Substitutions in a minibinder against a bacterial protein disulfide-isomerase

Target, a bacterial protein disulfide-isomerase: MRIEIWSDVICPWCGLGQHRLDAALAAFADRGEVEVVHRSFELDPSFPAGKVISAPELLRTKYRLDDAQIAAATGRIEALAASDGLTPYNVGNNVVGNTRLAHELLAMAADHGMEAEAWKRLYRAYFGEGRSIFDVDSLAALGQELGLGRDAVREALSTGRYTATVRADGAAAKALGCTGVPFVVIDGKFRIAGAQATGVFRSTIERAWASRAIT

Starting minibinder, 66 residues: MLDFLKGLSDEQIKQMVGNFPEDSKEYKIAYNFFKDFKSEEDFKKFRKKYKGLVAIIILILFFSFR

Predicted structure:
């Protein structure tokens, strides 16, 4: 059974959704028959390279939210993560930037058999540890921790080895009518939109699994 | 500015709000906002009426659209 999940690393719902999908799969008896494929989805592919801005500042200036509105919204997401045991999980004091290089590292990790581990590590680095994912040196350090080699990561990012892979993933999401992340497709038929409750992931996985026996 | 919100299908709206539990206040308020959206005037009215909840709509837009 094949599960595809489209995500962006800066999306707090994607980190929560991955946590919930992992919990659902851990409880699934036939999890050894499941292939999870992670797909890149850039929420803003036009975000200027080399620019980093605080999430509160972006919300304040672009959407004219006050500090109480920003704290309430970001605090809500953090509370949902904490209720699932996903902690620390910082949304309200984080920064945002162009995610293409982070996605290229994730595609490199997938090519080296470390896809699931790399996605989990980047979510933990960004949301849990306050580490940058927006520059080559920060991503090379994360790649080294994954065993990819710091210099090999720098080479892949500087030459754009995985740029086409990242673009193809985004195009595939668009062709499926994806308007938000996380976006999950099971065996090309069953869809889960958003970071649904763990029980929704579980029941959908079970339904998709049962449908394979019928056909 | 918000013209891309006009004429959204039920499936598109459900995908945009899908990060909230279907039985939550956030889901219901956001779903109805996007379903009934006709112009920026609706957003201005919503922002005035639902001061604390407008940030939920913005976070949906921020994480749901490029």
């Amino acid at each position: 059974m094949r599960i595809e999940i489209w995500s962006d690393v800066i999306c707090p719902w994607c980190g929560l959704g991955q946590h919930r999908l992992d919990a659902a799969l851990a409880a699934f008896a036939d999890r050894g028959e499941v292939e999870v494929v992670h797909r890149s989805f850039e929420l803003d592919p036009s975000f200027p390279a080399g620019k980093v801005i605080s999430a509160p500042e972006l919300l304040r200036t672009k959407y004219r939210l006050d500090d109480a509105q920003i704290a309430a919204a970001t605090g809500r997401i953090e509370a949902l993560a904490a209720s699932d045991g996903l902690t620390p999980y910082n949304v309200g004091n984080n920064v945002v930037g162009n995610t293409r290089l982070a996605h290229e590292l994730l595609a490199m990790a997938a090519d080296h058999g470390m896809e699931a581990e790399a996605w989990k590590r980047l979510y933990r680095a960004y949301f849990g540890e306050g580490r940058s994912i927006f520059d080559v040196d920060s991503l090379a350090a994360l790649g080294q921790e994954l065993g990819l080699g710091r210099d090999a990561v720098r080479e892949a990012l500087s030459t754009g080895r995985y740029t086409a892979t990242v673009r193809a993933d985004g195009a595939a999401a668009k062709a499926l009518g994806c308007t938000g992340v996380p976006f999950v497709v099971i065996d090309g038929k069953f869809r889960i939109a958003g970071a649904q409750a763990t029980g929704v992931f579980r029941s959908t996985i079970e339904r998709a699994w049962a449908s394979r026996a019928i056909t | 500015m918000l013209d891309f919100l006009k004429g959204l299908s039920d499936e598109q709206i459900k995908q945009m709000v899908g990060n909230f539990p279907e039985d939550s206040k956030e889901y219901k308020i956001a779903y109805n906002f996007f379903k009934d959206f006709k112009s920026e005037e609706d957003f201005k009215k919503f922002r005035k009426k639902y001061k604390g909840l407008v940030a939920i709509i913005i976070l949906i837009l921020f994480f749901s659209f490029r």

The site surrounded the target's Cys11-Pro12-Trp13-Cys14 motif. The binder's fourth helix lay against a largely hydrophobic surface that included target Pro12, Leu58, Leu59, Tyr63 and Leu65. Its first helix and the following loop hydrogen-bonded to the target loops around Thr179 and Gln196. All structures and outcomes here were predicted computationally, and none was tested experimentally.

The first mutant changed binder aspartate 10 to glutamate, phenylalanine 37 to leucine and serine 64 to glycine. Only Ser64 had reached the target, grazing its Leu43, Thr179 and Gly180. Predicted binding was weaker than for the starting design, which remained the parent, meaning the best design so far. No reliable complex emerged. Glycine may have loosened the end of the fourth helix, although its effect was not isolated.

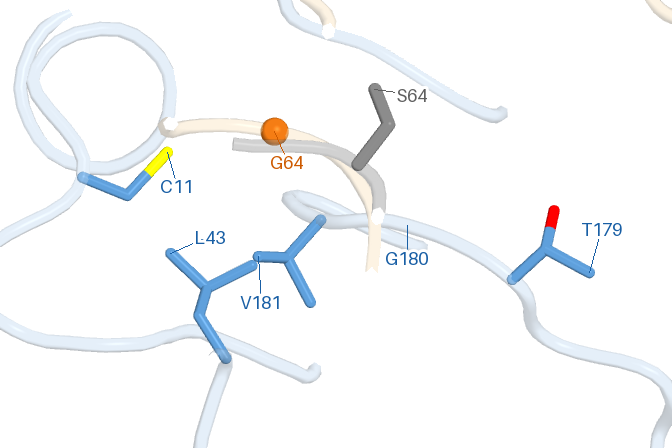
Serine 64 (gray) to glycine (orange), with target residues including Leu43, Thr179 and Gly180 in blue. The close-ups each come from a single predicted structure, whose polar contacts are dashed; the text follows the consensus of the predictions, so the two can differ.

Next came glutamine 12 to arginine and alanine 55 to arginine. Gln12 had rested on target Thr179, and Ala55 on target Leu65 and Gln69. This mutant underperformed the parent in silico and could not be placed with confidence. A long, charged side chain may have fitted poorly where alanine's methyl group sat, but either substitution could have been responsible.

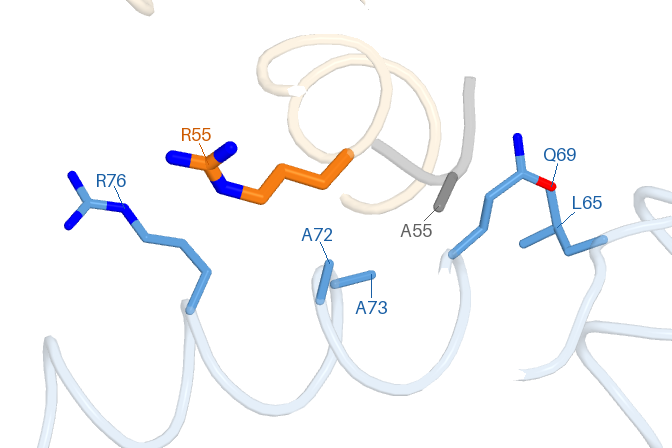
Alanine 55 to arginine, with target Leu65, Gln69 and Arg76.

The third mutant combined serine 39 to threonine, isoleucine 56 to aspartate and phenylalanine 65 to leucine. Ser39 and Ile56 had lacked stable target contacts, while Phe65 had brushed target Leu43 and Thr179. It was predicted to bind much more tightly and became the parent. Asp56, on the fourth helix, formed a salt bridge with target Arg76, whereas contacts at the other two positions were unchanged. The charge pairing was the likeliest source of the gain.

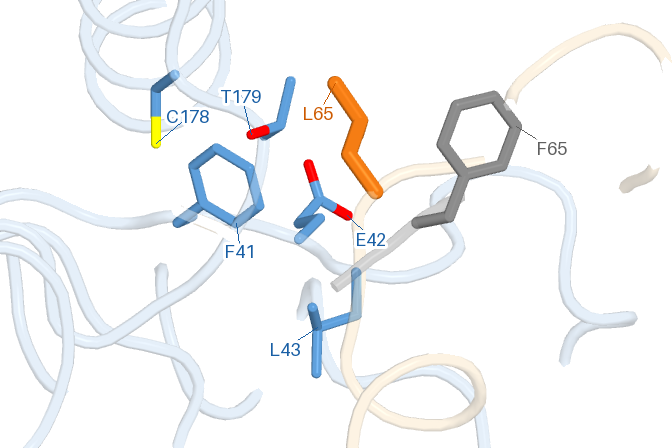
Phenylalanine 65 to leucine, with target Phe41, Leu43 and Thr179.

Arginine 47 to leucine altered a third-helix residue that had lain against target Arg64 and hydrogen-bonded to the backbone of target Tyr63 and Arg64. Predicted binding was much weaker, with no dependable binding mode. Leucine's side chain cannot donate hydrogen bonds, so this parent probably lost an anchor at the edge of the site.

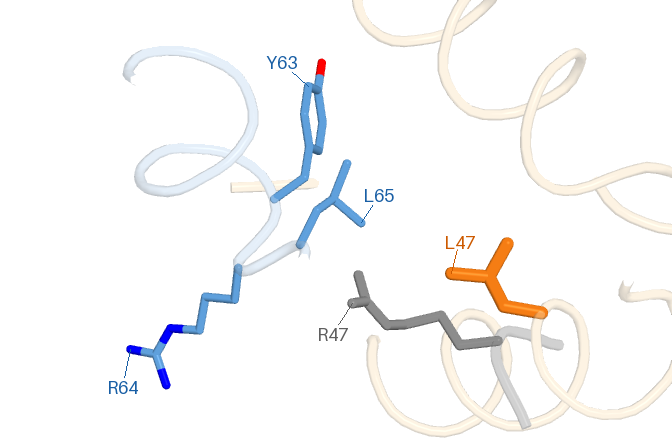
Arginine 47 to leucine, with target Tyr63, Arg64 and Leu65.

Aspartate 56 to isoleucine put the starting residue back in place of the one paired with target Arg76. The mutant underperformed by a wide margin in silico, and its position on the target was uncertain. Because Thr39 and Leu65 were retained, this isolated the value of Asp56, most plausibly through its salt bridge.

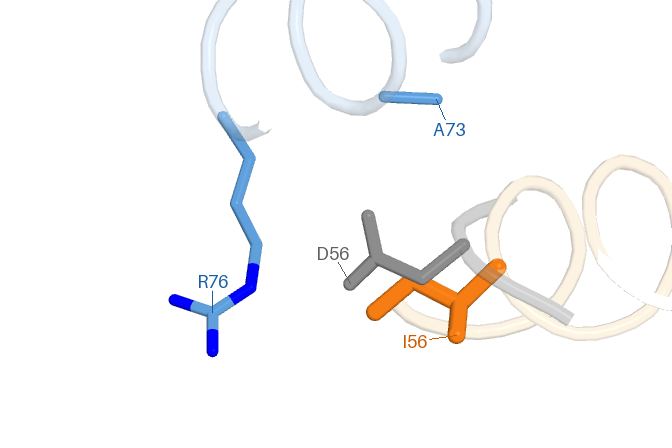
Aspartate 56 to isoleucine, with target Ala73 and Arg76.

The sixth mutant carried lysine 14 to isoleucine, asparagine 19 to methionine and leucine 59 to tryptophan. Lys14 had skimmed target Ala193. Asn19 had touched target Trp13 and Gly194 and hydrogen-bonded to the target backbone at Val181 and Ala195, while binder Leu59 had nestled against target Leu59, Ala73 and Thr74. Much weaker binding was predicted, without a trustworthy complex. Crowding by tryptophan and loss of asparagine's hydrogen bonds were both plausible causes.

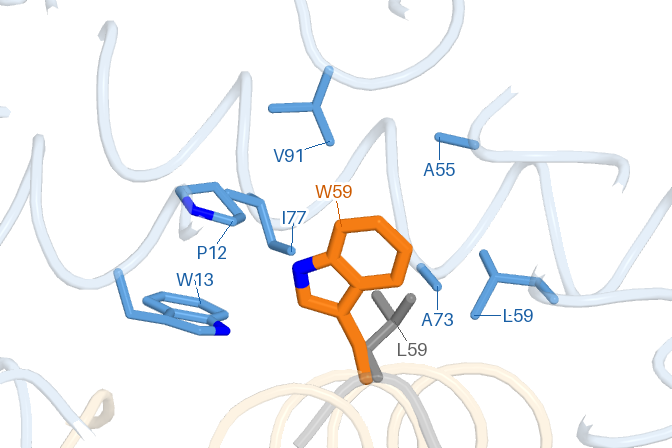
Leucine 59 to tryptophan, with target Trp13, Leu59, Ala73 and Ile77.

Leucine 8 to tyrosine changed a loop residue with no persistent target contact. The mutant was predicted to bind more weakly. Tyr8 reached target Thr179, binder Asp56 met target Ala73, and binder Ile60 and Phe63 met target Trp13. These added contacts did not explain the decline.

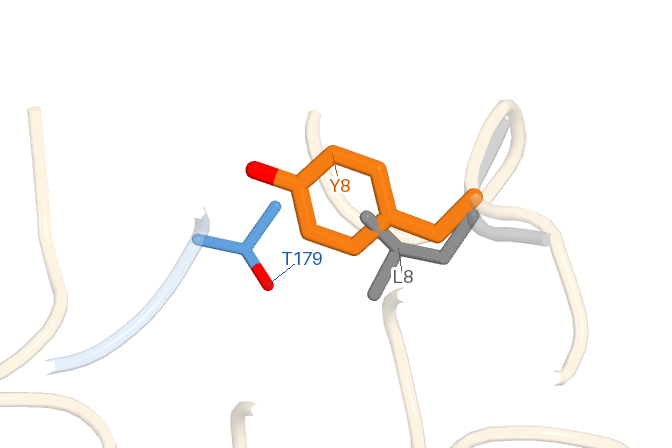
Leucine 8 to tyrosine, with target Thr179.

Three loop substitutions followed together: phenylalanine 20 to glutamine, leucine 65 to phenylalanine and arginine 66 to asparagine. The Phe20 backbone had hydrogen-bonded to target Gln196. Leu65 had lightly contacted target Leu43 and Thr179, and Arg66 target Leu43 and Asp44. Predicted binding was far weaker, and no convincing arrangement was found. The Phe20 ring may have supported its loop, but the effects could not be separated.

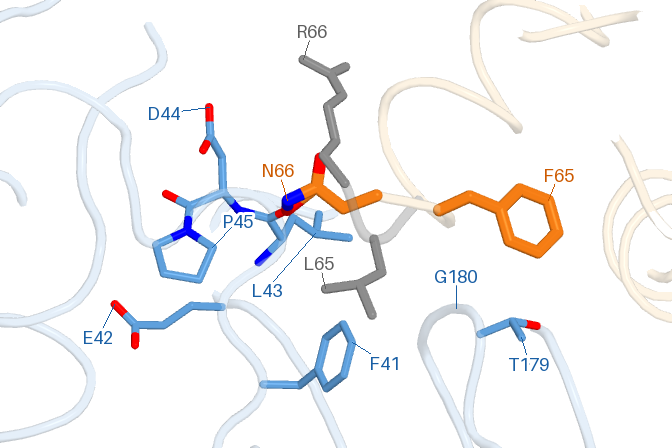
Arginine 66 to asparagine and leucine 65 to phenylalanine, with target Leu43, Asp44 and Thr179.

The ninth mutant changed glutamine 15 to leucine, alanine 55 to threonine and leucine 61 to tryptophan. Gln15 had hydrogen-bonded to the backbone of target Gly177 and Thr179 and touched target Phe183 and Ala193. Ala55 had contacted target Leu65 and Gln69, and Leu61 had no regular partner. The combination underperformed in silico. Thr55 kept alanine's contacts and Trp61 grazed target Tyr63. Leu15 lay against target Gly180 and Ala193 without glutamine's hydrogen bonds, suggesting that this exposed backbone suited a polar partner.

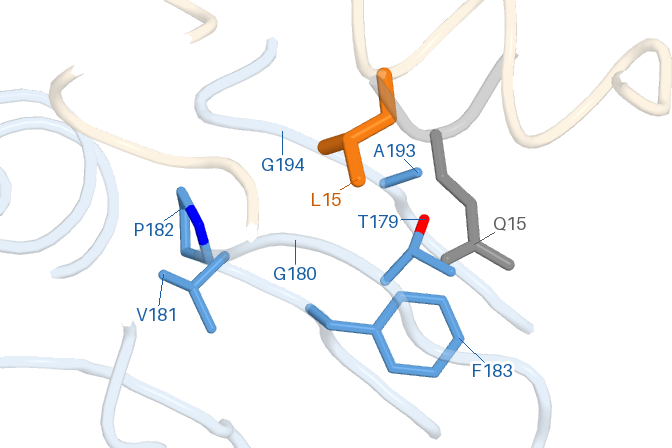
Glutamine 15 to leucine, with target Thr179, Gly180, Phe183 and Ala193.

Methionine 1 to isoleucine came with asparagine 19 to tyrosine and leucine 65 to tyrosine. On the target, Met1 had touched Tyr63, Asn19 had engaged Trp13, Val181, Gly194 and Ala195, and Leu65 had brushed Leu43 and Thr179. Predicted binding was essentially unchanged, so the parent stayed. Ile1 kept its contact, Tyr19 kept all but the hydrogen bond to target Ala195, and Tyr65 settled on target Thr179 and Gly180. Gains and losses may have cancelled.

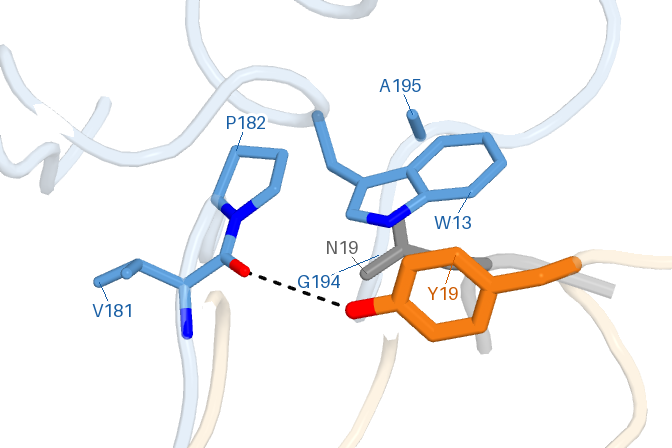
Asparagine 19 to tyrosine, with target Trp13, Val181, Gly194 and Ala195.

The eleventh mutant combined phenylalanine 4 to lysine, glycine 52 to aspartate and valine 54 to tyrosine. Phe4 had made no lasting contact, the Gly52 backbone had hydrogen-bonded to target Arg76, and Val54 had skimmed target Gln69. It outperformed the parent in silico and replaced it. Tyr54 leaned on target Leu65, Asp52 kept the backbone bond, and Lys4 stayed off the interface. Binder Ile60 reached target Trp13, although binder Arg47 lost its hydrogen bonds. Better hydrophobic coverage and extra negative charge near target Arg76 could each have helped.

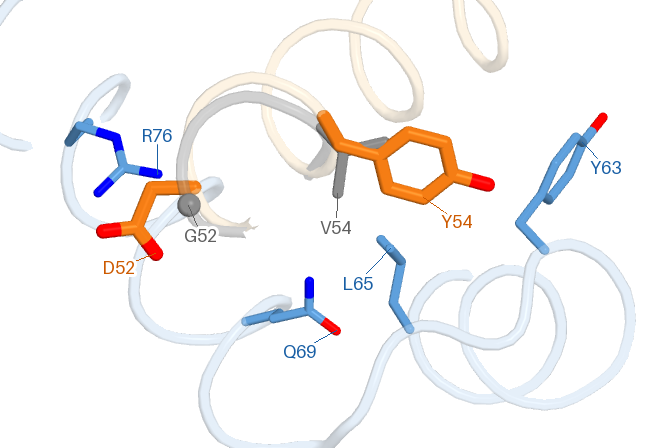
Valine 54 to tyrosine and glycine 52 to aspartate, with target Leu65, Gln69 and Arg76.

Phenylalanine 20 to isoleucine, glutamate 22 to glutamine and phenylalanine 63 to valine were then made together. Both Phe20 and Glu22 had bonded through their backbones to target Gln196, and Phe63 had covered target Ile10, Cys11, Pro12, Trp13 and Leu43. This design was predicted to bind much more weakly. Those backbone bonds disappeared, and Val63 reached only target Leu43 and Asp44. Valine was probably too small to replace the ring, though the loop substitutions may also have mattered.

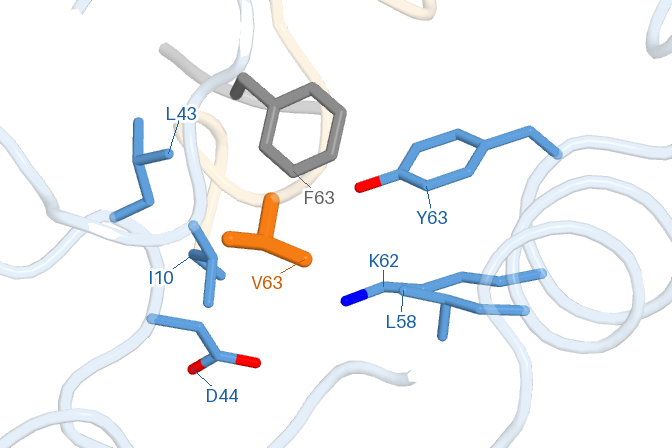
Phenylalanine 63 to valine, with the old binder overlaid on the new pose beside target Ile10, Leu43 and Asp44.

Arginine 66 to serine shortened the binder's terminal residue, which had no consistent target contact in this parent. Predicted binding was stronger, and the mutant became the parent. Ser66 rested on target Phe41 and hydrogen-bonded to the backbone of target Thr179, while binder Ser64 paired backbone to backbone with target Val181. The gain may have come from a better-seated tail.

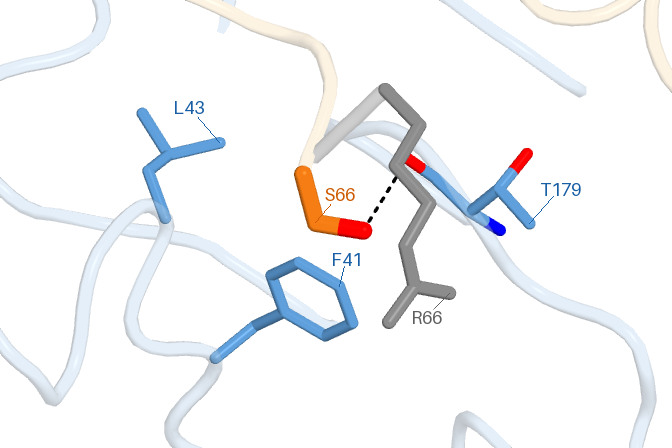
Arginine 66 to serine, with target Phe41, Leu43 and Thr179.

The fourteenth mutant paired methionine 16 to isoleucine with serine 66 to arginine. Met16, in the first helix, had lacked a stable target partner, while Ser66 had engaged target Phe41 and Thr179. Tighter binding was predicted, and both substitutions were carried forward. Arg66 retained the Phe41 contact and the backbone pairing with Thr179, adding a hydrogen bond to the backbone of target Glu42. Seating the tail therefore did not require serine. Only Ile16 distinguished this design from the eleventh mutant, and since it stayed off the interface, it presumably acted through the binder's own packing.

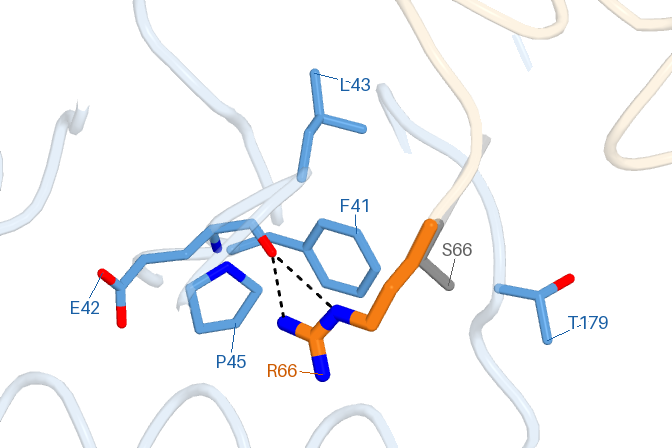
Serine 66 to arginine, with target Phe41, Glu42 and Thr179.

Serine 64 to valine changed the residue whose backbone had paired with target Val181. The mutant underperformed in silico. Val64 kept that bond and added contacts with target Trp13, Gly180 and Val181, but neighboring Phe63 lost touch with target Ala55. A branched side chain may have strained the end of the helix.

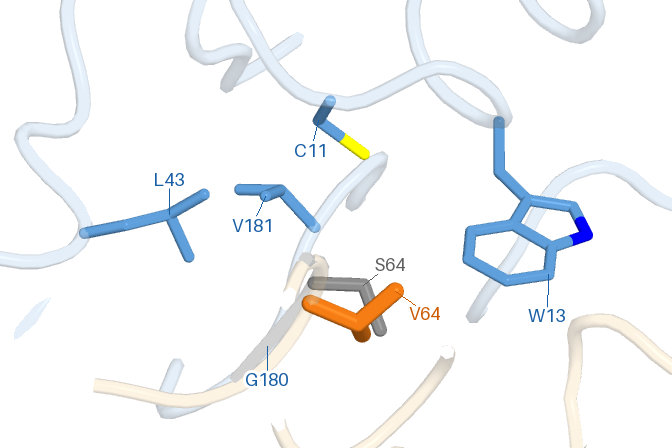
Serine 64 to valine, with target Trp13, Gly180 and Val181.

Glycine 7 to asparagine, proline 21 to glutamate and phenylalanine 62 to lysine formed the next mutant. Gly7 had been off the interface, Pro21 had grazed target Gln196, and Phe62 had lain among target Leu58, Leu59, Tyr63 and Val96. Predicted binding was about the same, and the parent was kept. Binder Lys62 still touched target Leu58 and Tyr63 but approached the like charge of target Lys62. Binder Phe63 picked up target Leu59 and Val96, perhaps compensating for the missing ring.

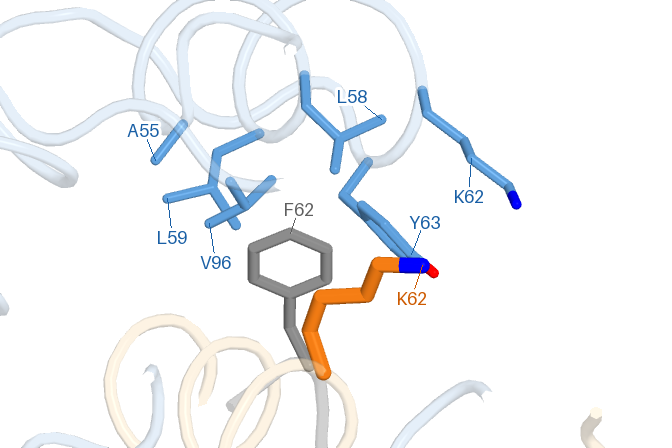
Phenylalanine 62 to lysine, with target Leu58, Lys62, Tyr63 and Val96.

The best design overall was the fourteenth mutant, with a confidently modelled interface and much stronger predicted binding than the start. It differed from the start by Lys4, Ile16, Thr39, Asp52, Tyr54, Asp56 and Leu65.

Final sequence: MLDKLKGLSDEQIKQIVGNFPEDSKEYKIAYNFFKDFKTEEDFKKFRKKYKDLYADIILILFFSLR

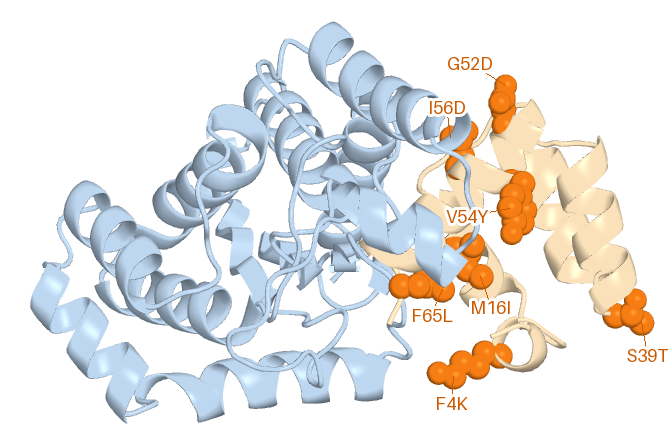
The final complex, with the target pale blue, the binder pale orange and side chains that differ from the start as orange spheres.

Overall, the predictions favored a hydrophobic fourth helix with an acidic residue facing target Arg76. Binder Asp56 had the clearest support. Binder Tyr54, Ala55, Ile58, Leu59 and Phe62 covered the target surface around Leu59, Tyr63 and Leu65, while binder Ile60 and the aromatic Phe63 met target Trp13. The target loops appeared to suit hydrogen-bonding partners: the amides of binder Gln15 and Asn19, and the binder backbone at positions 18, 20, 22, 64 and 66. Isoleucine was favored at position 16, away from the interface. Serine and arginine both served at 66, and tyrosine at 19 and lysine at 62 were tolerated in combinations.

The predictions disfavored isoleucine at binder position 56, valine at 64, tyrosine at 8, and leucine at 47 in a parent where arginine bonded to the target backbone. With less certainty, because other substitutions accompanied them, they also disfavored larger residues at 55 or 59, leucine at 15, glycine at 64, and removal of the aromatic ring at 20 or 63. Extra contacts alone did not ensure stronger predicted binding.